Client: The target is a winged helix-turn-helix transcriptional regulator from Bacteroidota.

Target sequence: MFAIHMAKKHTETIDSKLKSAWQIISRMYNAEAAQYGGSIAIGHFLLNIDSDEGAYASDIAPKLGMESTSLSRIIKALEDEKLIIRKADKTDKRKVKIILTQKGKENKELAKKIVRNFNSEIENKIGKNKIEEFLKTVSDIISLAEERNKLIKQL

Starting minibinder: MKYTKKQFDIASAFGPEQLAFLLGVDLEKVRELYKELKKAKTPEEKLEIFNKASEKWDEEFEKENQ

Predicted starting complex, target first:
Amino acid sequence: MFAIHMAKKHTETIDSKLKSAWQIISRMYNAEAAQYGGSIAIGHFLLNIDSDEGAYASDIAPKLGMESTSLSRIIKALEDEKLIIRKADKTDKRKVKIILTQKGKENKELAKKIVRNFNSEIENKIGKNKIEEFLKTVSDIISLAEERNKLIKQL
Amino acid sequence: MKYTKKQFDIASAFGPEQLAFLLGVDLEKVRELYKELKKAKTPEEKLEIFNKASEKWDEEFEKENQ
């Protein structure tokens, strides 16, 4: 990273503002989760496991950006906390399925509630119509970026 | 934030890019942390290093957003 960022005020662009917003929000979520003995990382993992069907360990790690060498360690930690259990797949015994326990489901629901409560506060204090317009605008920006990516791939 | 051992085990299982995203910390800082974690000899040292970084990031964040 070039060292010029230490003394200069950031020029406000759409992407710099989105990054800043997420950094502030994510730190707030982590602090709130910590009050309940959780963390944003625990919540993020649990949110990617279906409450009824579970998920295969081999499918979870790539989705979460986890290093494959870390998977067994995180699974053991979650098992030790009674948040998940593992079951061997009946059709391919090399596959391990991760199932949420009741405690895991409760922790997953807590993570959802933290996010929903803040989003409800946003709508209540800023206004539903303003937020709906903002979400539409962000969706349009995403679409423009996706179109540009397709064009870049064709070059 | 101060992490328990179990919170640390889960957080540190993420790669630096995803962890930086999740924690709201610049990627460069998380990569520096991971270099220091590799030097640690025991799990307890890793947890201490992680928590020092986490607390430092919280302090820096508070100063920048006053």

Consultant: All structures and outcomes here are computational predictions about the interface, not measurements.

Client: What do I10L, A13V and F21A do to the binder? Its Ile10 lies against target Ala41, Ile42, Ile74, Ala77 and Leu78, its Ala13 against Ile74, and its Phe21 against Trp22.

Consultant: They are expected to reduce affinity. The variant cannot be placed reliably on the target, so contacts offer no explanation. The starting design remains the reference, our best so far.

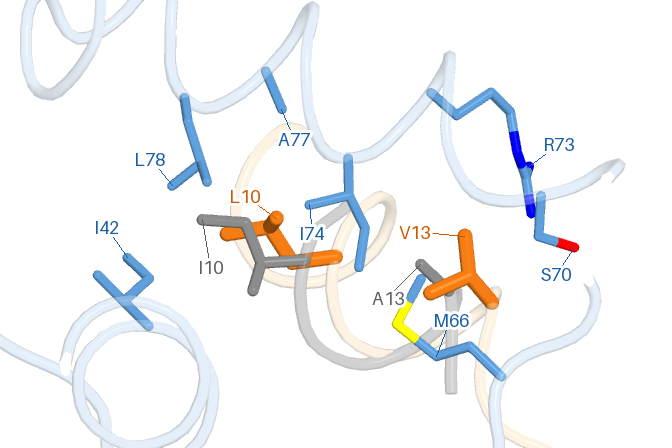
I10L and A13V near target Ile42 and Ile74, with old side chains gray, new ones orange and target residues blue. The close-ups each come from a single predicted structure, whose polar contacts are dashed; the text goes by what most predictions agree on, which may be fewer bonds.

Client: What about I10F, F14I and L22F? Ile10 is as before, Phe14 touches target Ala41, His44, Leu64 and Met66, and Leu22 touches target Ile40 and His44.

Consultant: This is a poorer predicted binder, again without a trustworthy arrangement to interpret.

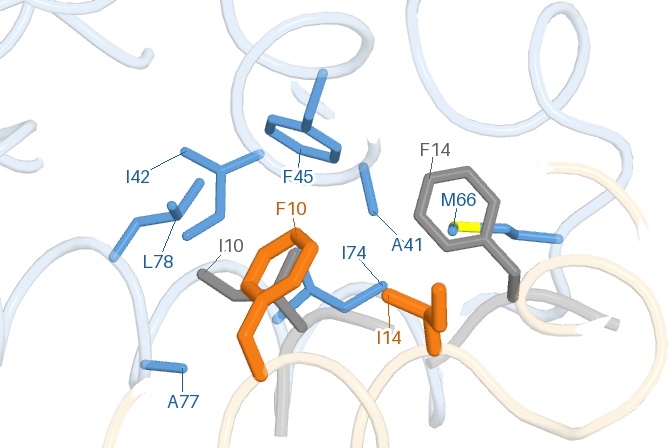
I10F and F14I near target Ala41, Met66 and Ile74.

Client: And A13L with F14V, where the binder meets target Ile74 and the Met66 patch?

Consultant: A predicted loss. Its position on the target is uncertain, leaving the cause open.

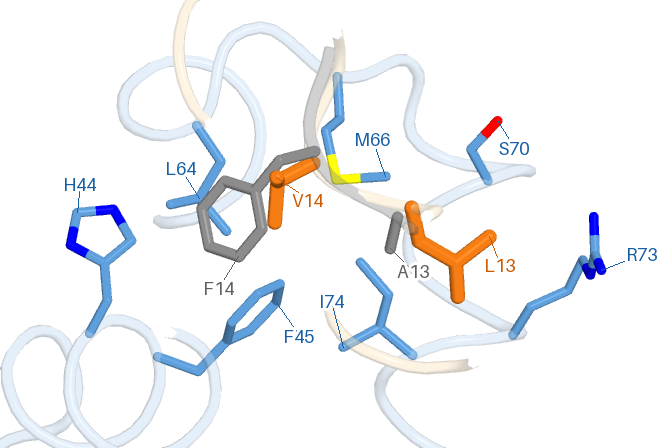
A13L and F14V near target His44, Met66 and Ile74.

Client: How about F14I, F21E and F61Y? These phenylalanines rest, respectively, on the target's Met66 patch, Trp22, and Ile24 with Arg27.

Consultant: Affinity is expected to fall. No dependable complex emerges, and no substitution can be singled out.

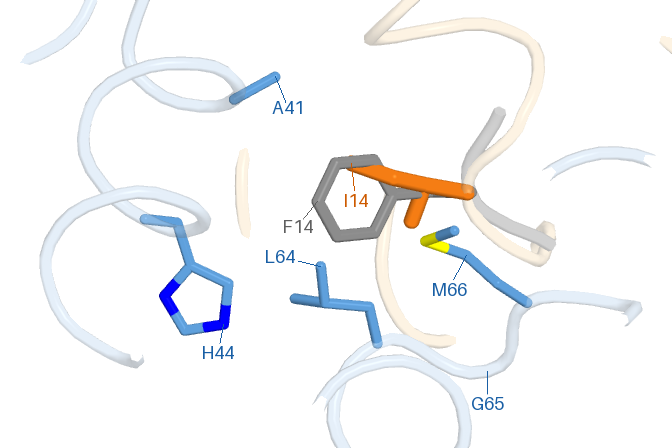
F14I near target His44, Leu64 and Met66.

Client: What about K6F, D9E and N65Y? Lys6 and Asp9 form salt bridges with target Glu81 and Arg73, respectively, while Asn65 grazes target Ile24.

Consultant: A large predicted gain, making this the reference. Phe6 nestles among target Ile42, Ala77, Leu78, Glu81 and Leu83. Glu9 keeps its salt bridge, and Tyr65 lies against target Ile24 and hydrogen-bonds to Ser20. Covering more nonpolar surface probably outweighs the lost charge pair, though the substitutions' shares are unknown.

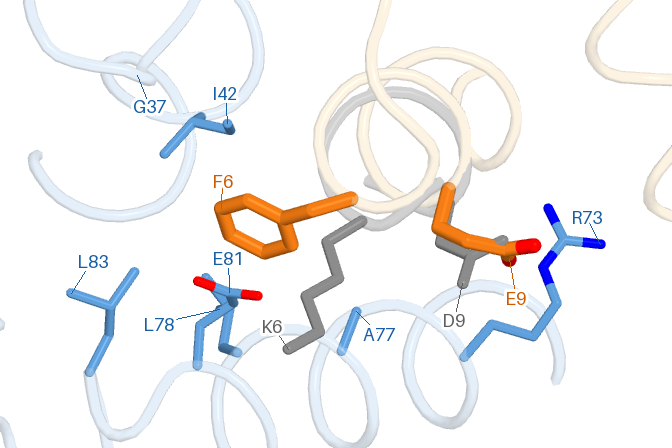
K6F and D9E near target Ile42, Arg73 and Glu81.

Client: And F6K, Q18T and L22N? Phe6 occupies that pocket, Gln18 skims target Leu64 and Gly65, and Leu22 meets target Ile40, Ala41 and His44.

Consultant: This is a much poorer predicted binder, with no reliable placement. Losing two hydrophobic side chains may be responsible.

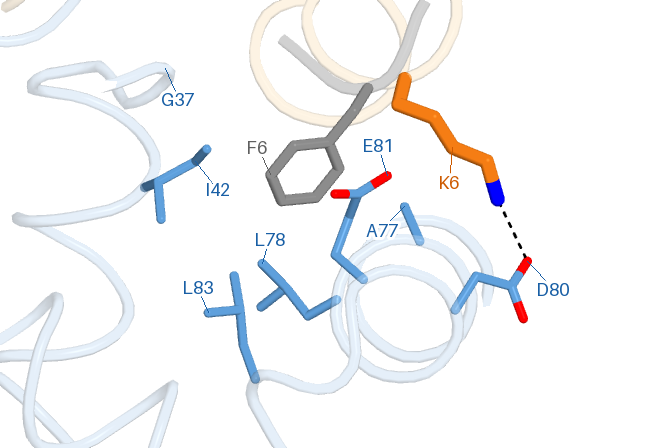
F6K near target Ile42, Leu78 and Glu81.

Client: How about F6L in the same pocket, plus D58A? Asp58 forms a salt bridge with target Arg27.

Consultant: The modelled interface deteriorates sharply. Leu6 falls short of target Leu83, and Ala58 cannot pair with the arginine. Either could matter.

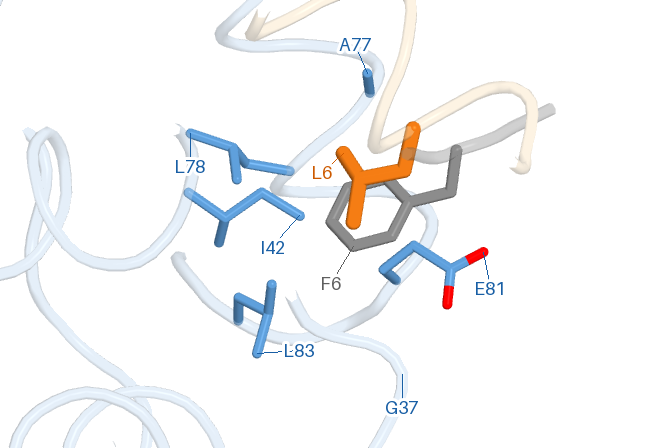
F6L near target Ile42, Leu78 and Leu83.

Client: What of F6R and F14D, replacing the rings beside target Leu78 and Met66?

Consultant: A large predicted loss. Arg6 pairs with target Asp80 but leaves Ile42, Leu78 and Leu83. Asp14 hydrogen-bonds to target Ser70 but leaves Ala41, His44 and Leu64. The new polar contacts apparently cannot replace hydrophobic burial.

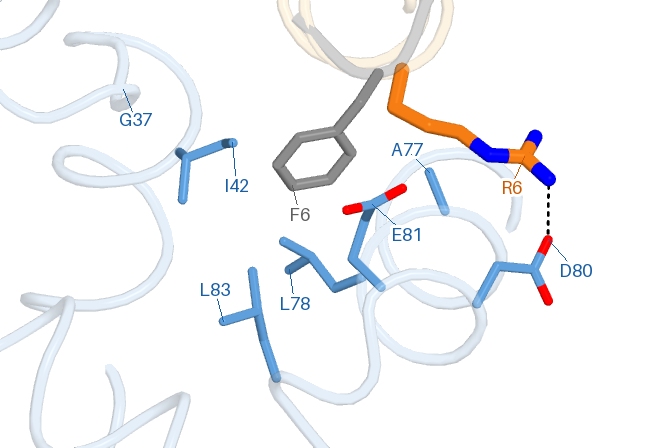
F6R near target Ala77, Asp80 and Glu81.

Client: And A13W, F21L and F61Y? Ala13 touches target Ile74, Phe21 target Trp22, and Phe61 target Gln23, Ile24 and Arg27.

Consultant: They are expected to reduce affinity greatly. Trp13 adds target Ser70 and Arg73, Leu21 keeps its partner, and Tyr61 loses target Gln23. Crowding at position 13 is possible, but the contacts don't explain so large a drop.

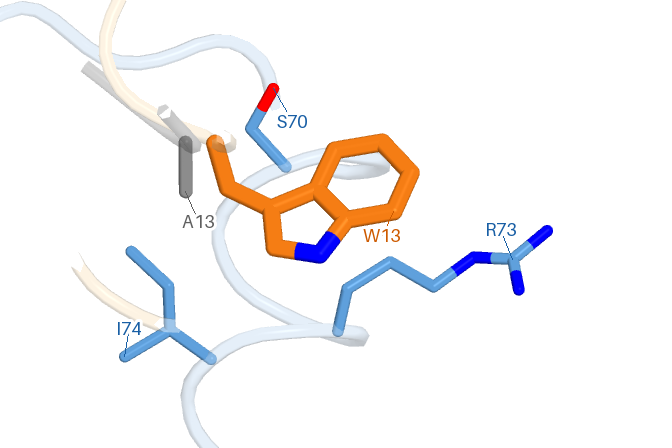
A13W near target Ser70, Arg73 and Ile74.

Client: What about F14W, F61V and E64I? The rings cover the target's Met66 and Ile24 patches, and Glu64 brushes target Lys9.

Consultant: The modelled interface deteriorates. Trp14 trades target Ala41 for Phe45, Val61 retains only target Arg27, and Ile64 finds no lasting partner. Uncovering target Ile24 may contribute.

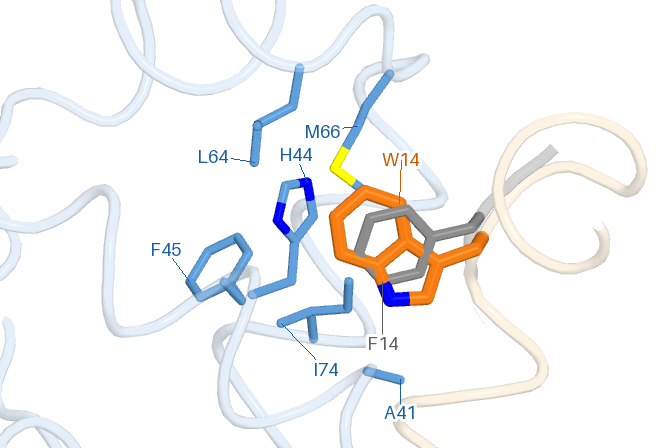
F14W near target His44, Phe45 and Met66.

Client: Suppose F14W comes with D58W, at the salt bridge to target Arg27?

Consultant: That is a poorer predicted binder. Trp14 exchanges target Ala41 for Ile74, and Trp58 leans on target Arg27 and Ala31 without charge pairing. Both Trp14 variants lose the Ala41 contact, hinting at an awkward fit.

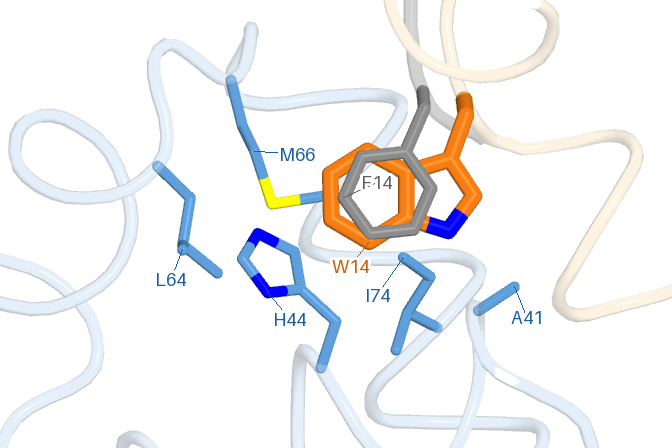
F14W near target Ala41, Met66 and Ile74.

Client: And F14Y with G15K? Phe14 touches target Ala41, His44, Leu64 and Met66, while its loop neighbour Gly15 has no consistent partner.

Consultant: The pair is expected to enhance affinity and joins the reference. Tyr14 keeps those contacts and hydrogen-bonds to the backbone of target Ala41 and Phe45. Lys15 lies along target Gly65, Met66 and Glu67, bonding backbone to backbone with Gly65. Adding hydrogen bonds while preserving the ring's packing probably helps, though neither substitution is tested alone.

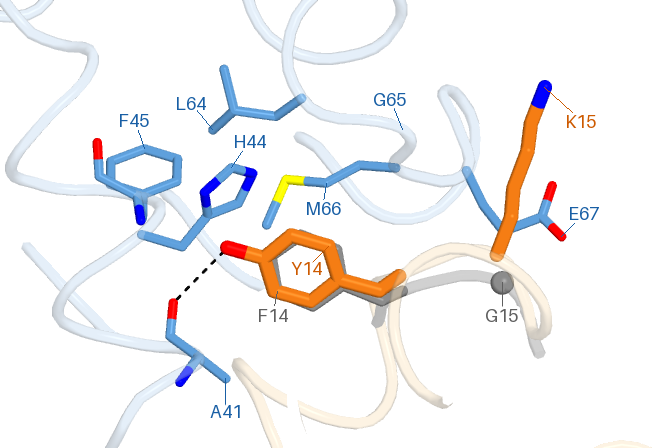
F14Y and G15K near target Ala41, Phe45 and Gly65.

Client: How about Q18D, L22Y and F61R? Gln18 now touches target Gly65, Leu22 target Ile40 and His44, and Phe61 target Ile24 and Arg27.

Consultant: Predicted affinity falls steeply. Tyr22 hydrogen-bonds to target His44, but binder Tyr14 loses that histidine, and Asp18 makes little contact. Arg61 sits near target Arg27, where like charges probably repel.

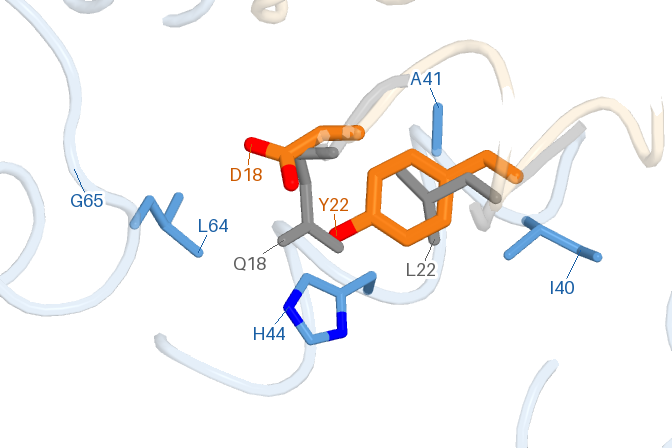
L22Y and Q18D near target Ile40, His44 and Gly65.

Client: What about E9A, I10G and F21W? Glu9 pairs with target Arg73, Ile10 meets target Ala41, Ile42, Ile74 and Leu78, and Phe21 meets target Trp22.

Consultant: A predicted loss. Trp21 keeps its contacts, but Ala9 and Gly10 hardly reach the target. The missing salt bridge and packing are likely costs, and glycine may loosen the helix.

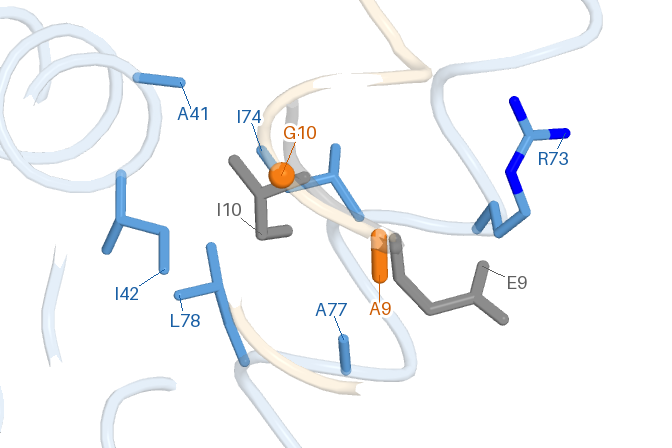
I10G and E9A near target Ile42, Arg73 and Ile74.

Client: And F6Y with Y14L? Phe6 fills the target's Leu78 pocket, and Tyr14 bonds to the target backbone.

Consultant: The modelled interface deteriorates badly. Tyr6 keeps the same neighbours, but Leu14 only skims target Ala41 and Met66, and binder Lys15 loses its backbone bond. A loosened loop is plausible, as is a cost for burying Tyr6's hydroxyl.

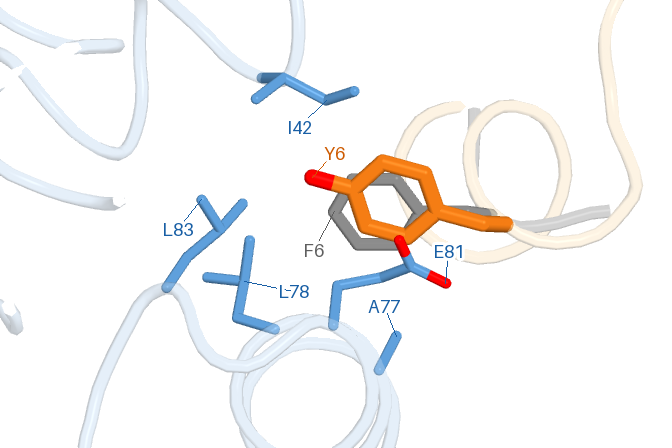
F6Y near target Ile42, Leu78 and Leu83.

Client: What of Q7M and F21Y? Gln7 hydrogen-bonds to the backbone of target Gly38, and Phe21 rests on target Trp22.

Consultant: They are expected to reduce affinity. Tyr21 preserves its contacts, whereas Met7 loses the hydrogen bond, which seems the likelier cause.

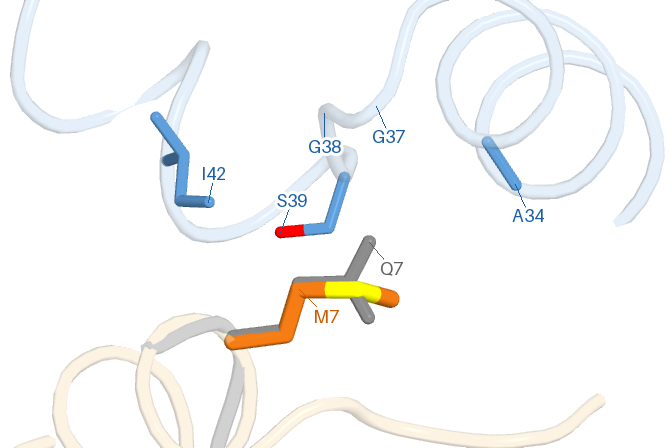
Q7M near target Gly38, Ser39 and Ile42.

Client: And Q7R at that site, with L23E? Leu23's backbone hydrogen-bonds to target Arg27.

Consultant: A poorer predicted binder results. Arg7 rests on target Ser39, and Glu23 makes only glancing contacts. Both original hydrogen bonds disappear, which may explain it.

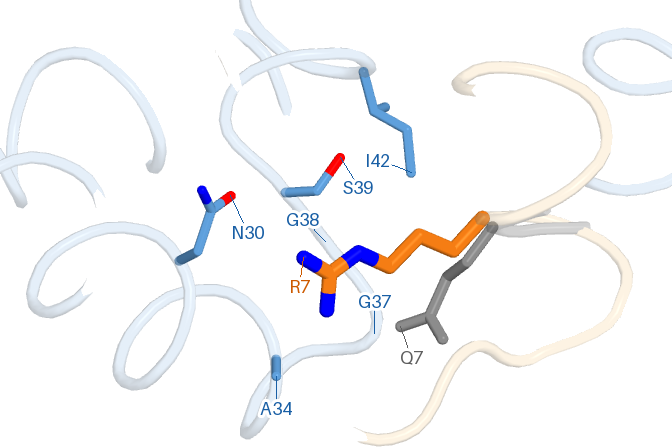
Q7R near target Gly38 and Ser39.

Client: How about F6K and K15P? Phe6 sits in its pocket, and Lys15 bonds to target Gly65.

Consultant: The predicted loss is large. Lys6 pairs with target Asp80 but abandons Ile42, Leu78 and Leu83. Pro15, lacking an amide hydrogen, touches target Gly65 without bonding. Both probably contribute.

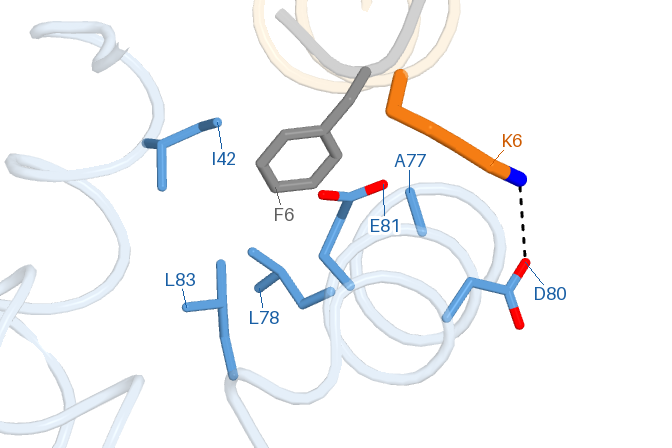
F6K near target Ala77, Asp80 and Glu81.

Client: And F6W in that pocket, with A13Y? Ala13 touches target Ile74 and shares a backbone hydrogen bond with target Glu67.

Consultant: Expected affinity drops considerably. Trp6 keeps the pocket contacts and Tyr13 spreads onto target Ser70 and Arg73, while binder Glu9 loses its salt bridge. Extra bulk may disturb the fit at either position.

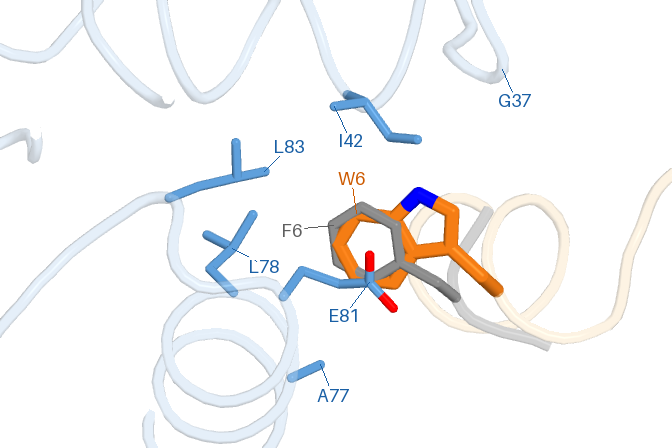
F6W near target Ile42, Leu78 and Leu83.

Client: Which design comes out best overall?

Consultant: The one carrying K6F, D9E, F14Y, G15K and N65Y, a far better predicted binder than the start, with a confidently modelled interface.

Final sequence: MKYTKFQFEIASAYKPEQLAFLLGVDLEKVRELYKELKKAKTPEEKLEIFNKASEKWDEEFEKEYQ

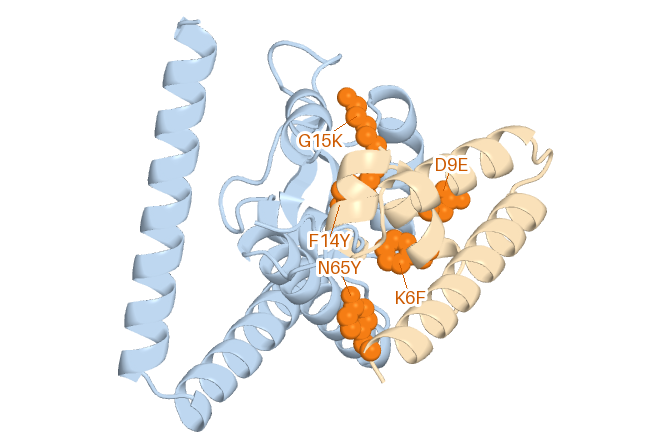
The final complex, with the target pale blue, the binder pale orange and side chains that differ from the start as orange spheres.

Client: What does this target want from a binder?

Consultant: Since substitutions come in groups, individual preferences are inferred. The predictions favor phenylalanine at binder position 6 and isoleucine at 10, covering the hydrophobic surface around target Ile42 and Leu78. They favor tyrosine at 14, combining ring packing with hydrogen bonds, and a residue such as lysine at 15 whose backbone bonds to target Gly65.

In support, they favor keeping binder Ala13 small and retaining Phe21, Leu22, Phe61 and Tyr65 against target Trp22, Ile40 and Ile24. Gln7 supplies a hydrogen bond to target Gly38, while acidic side chains at 9 and 58 complement target Arg73 and Arg27.

They argue against charge at 6 or 14, aliphatic residues or tryptophan at 14, bulk at 13, glycine at 10, proline at 15, and positive charge at 61. Even leucine, tyrosine and tryptophan at 6 appear only in much poorer predicted binders.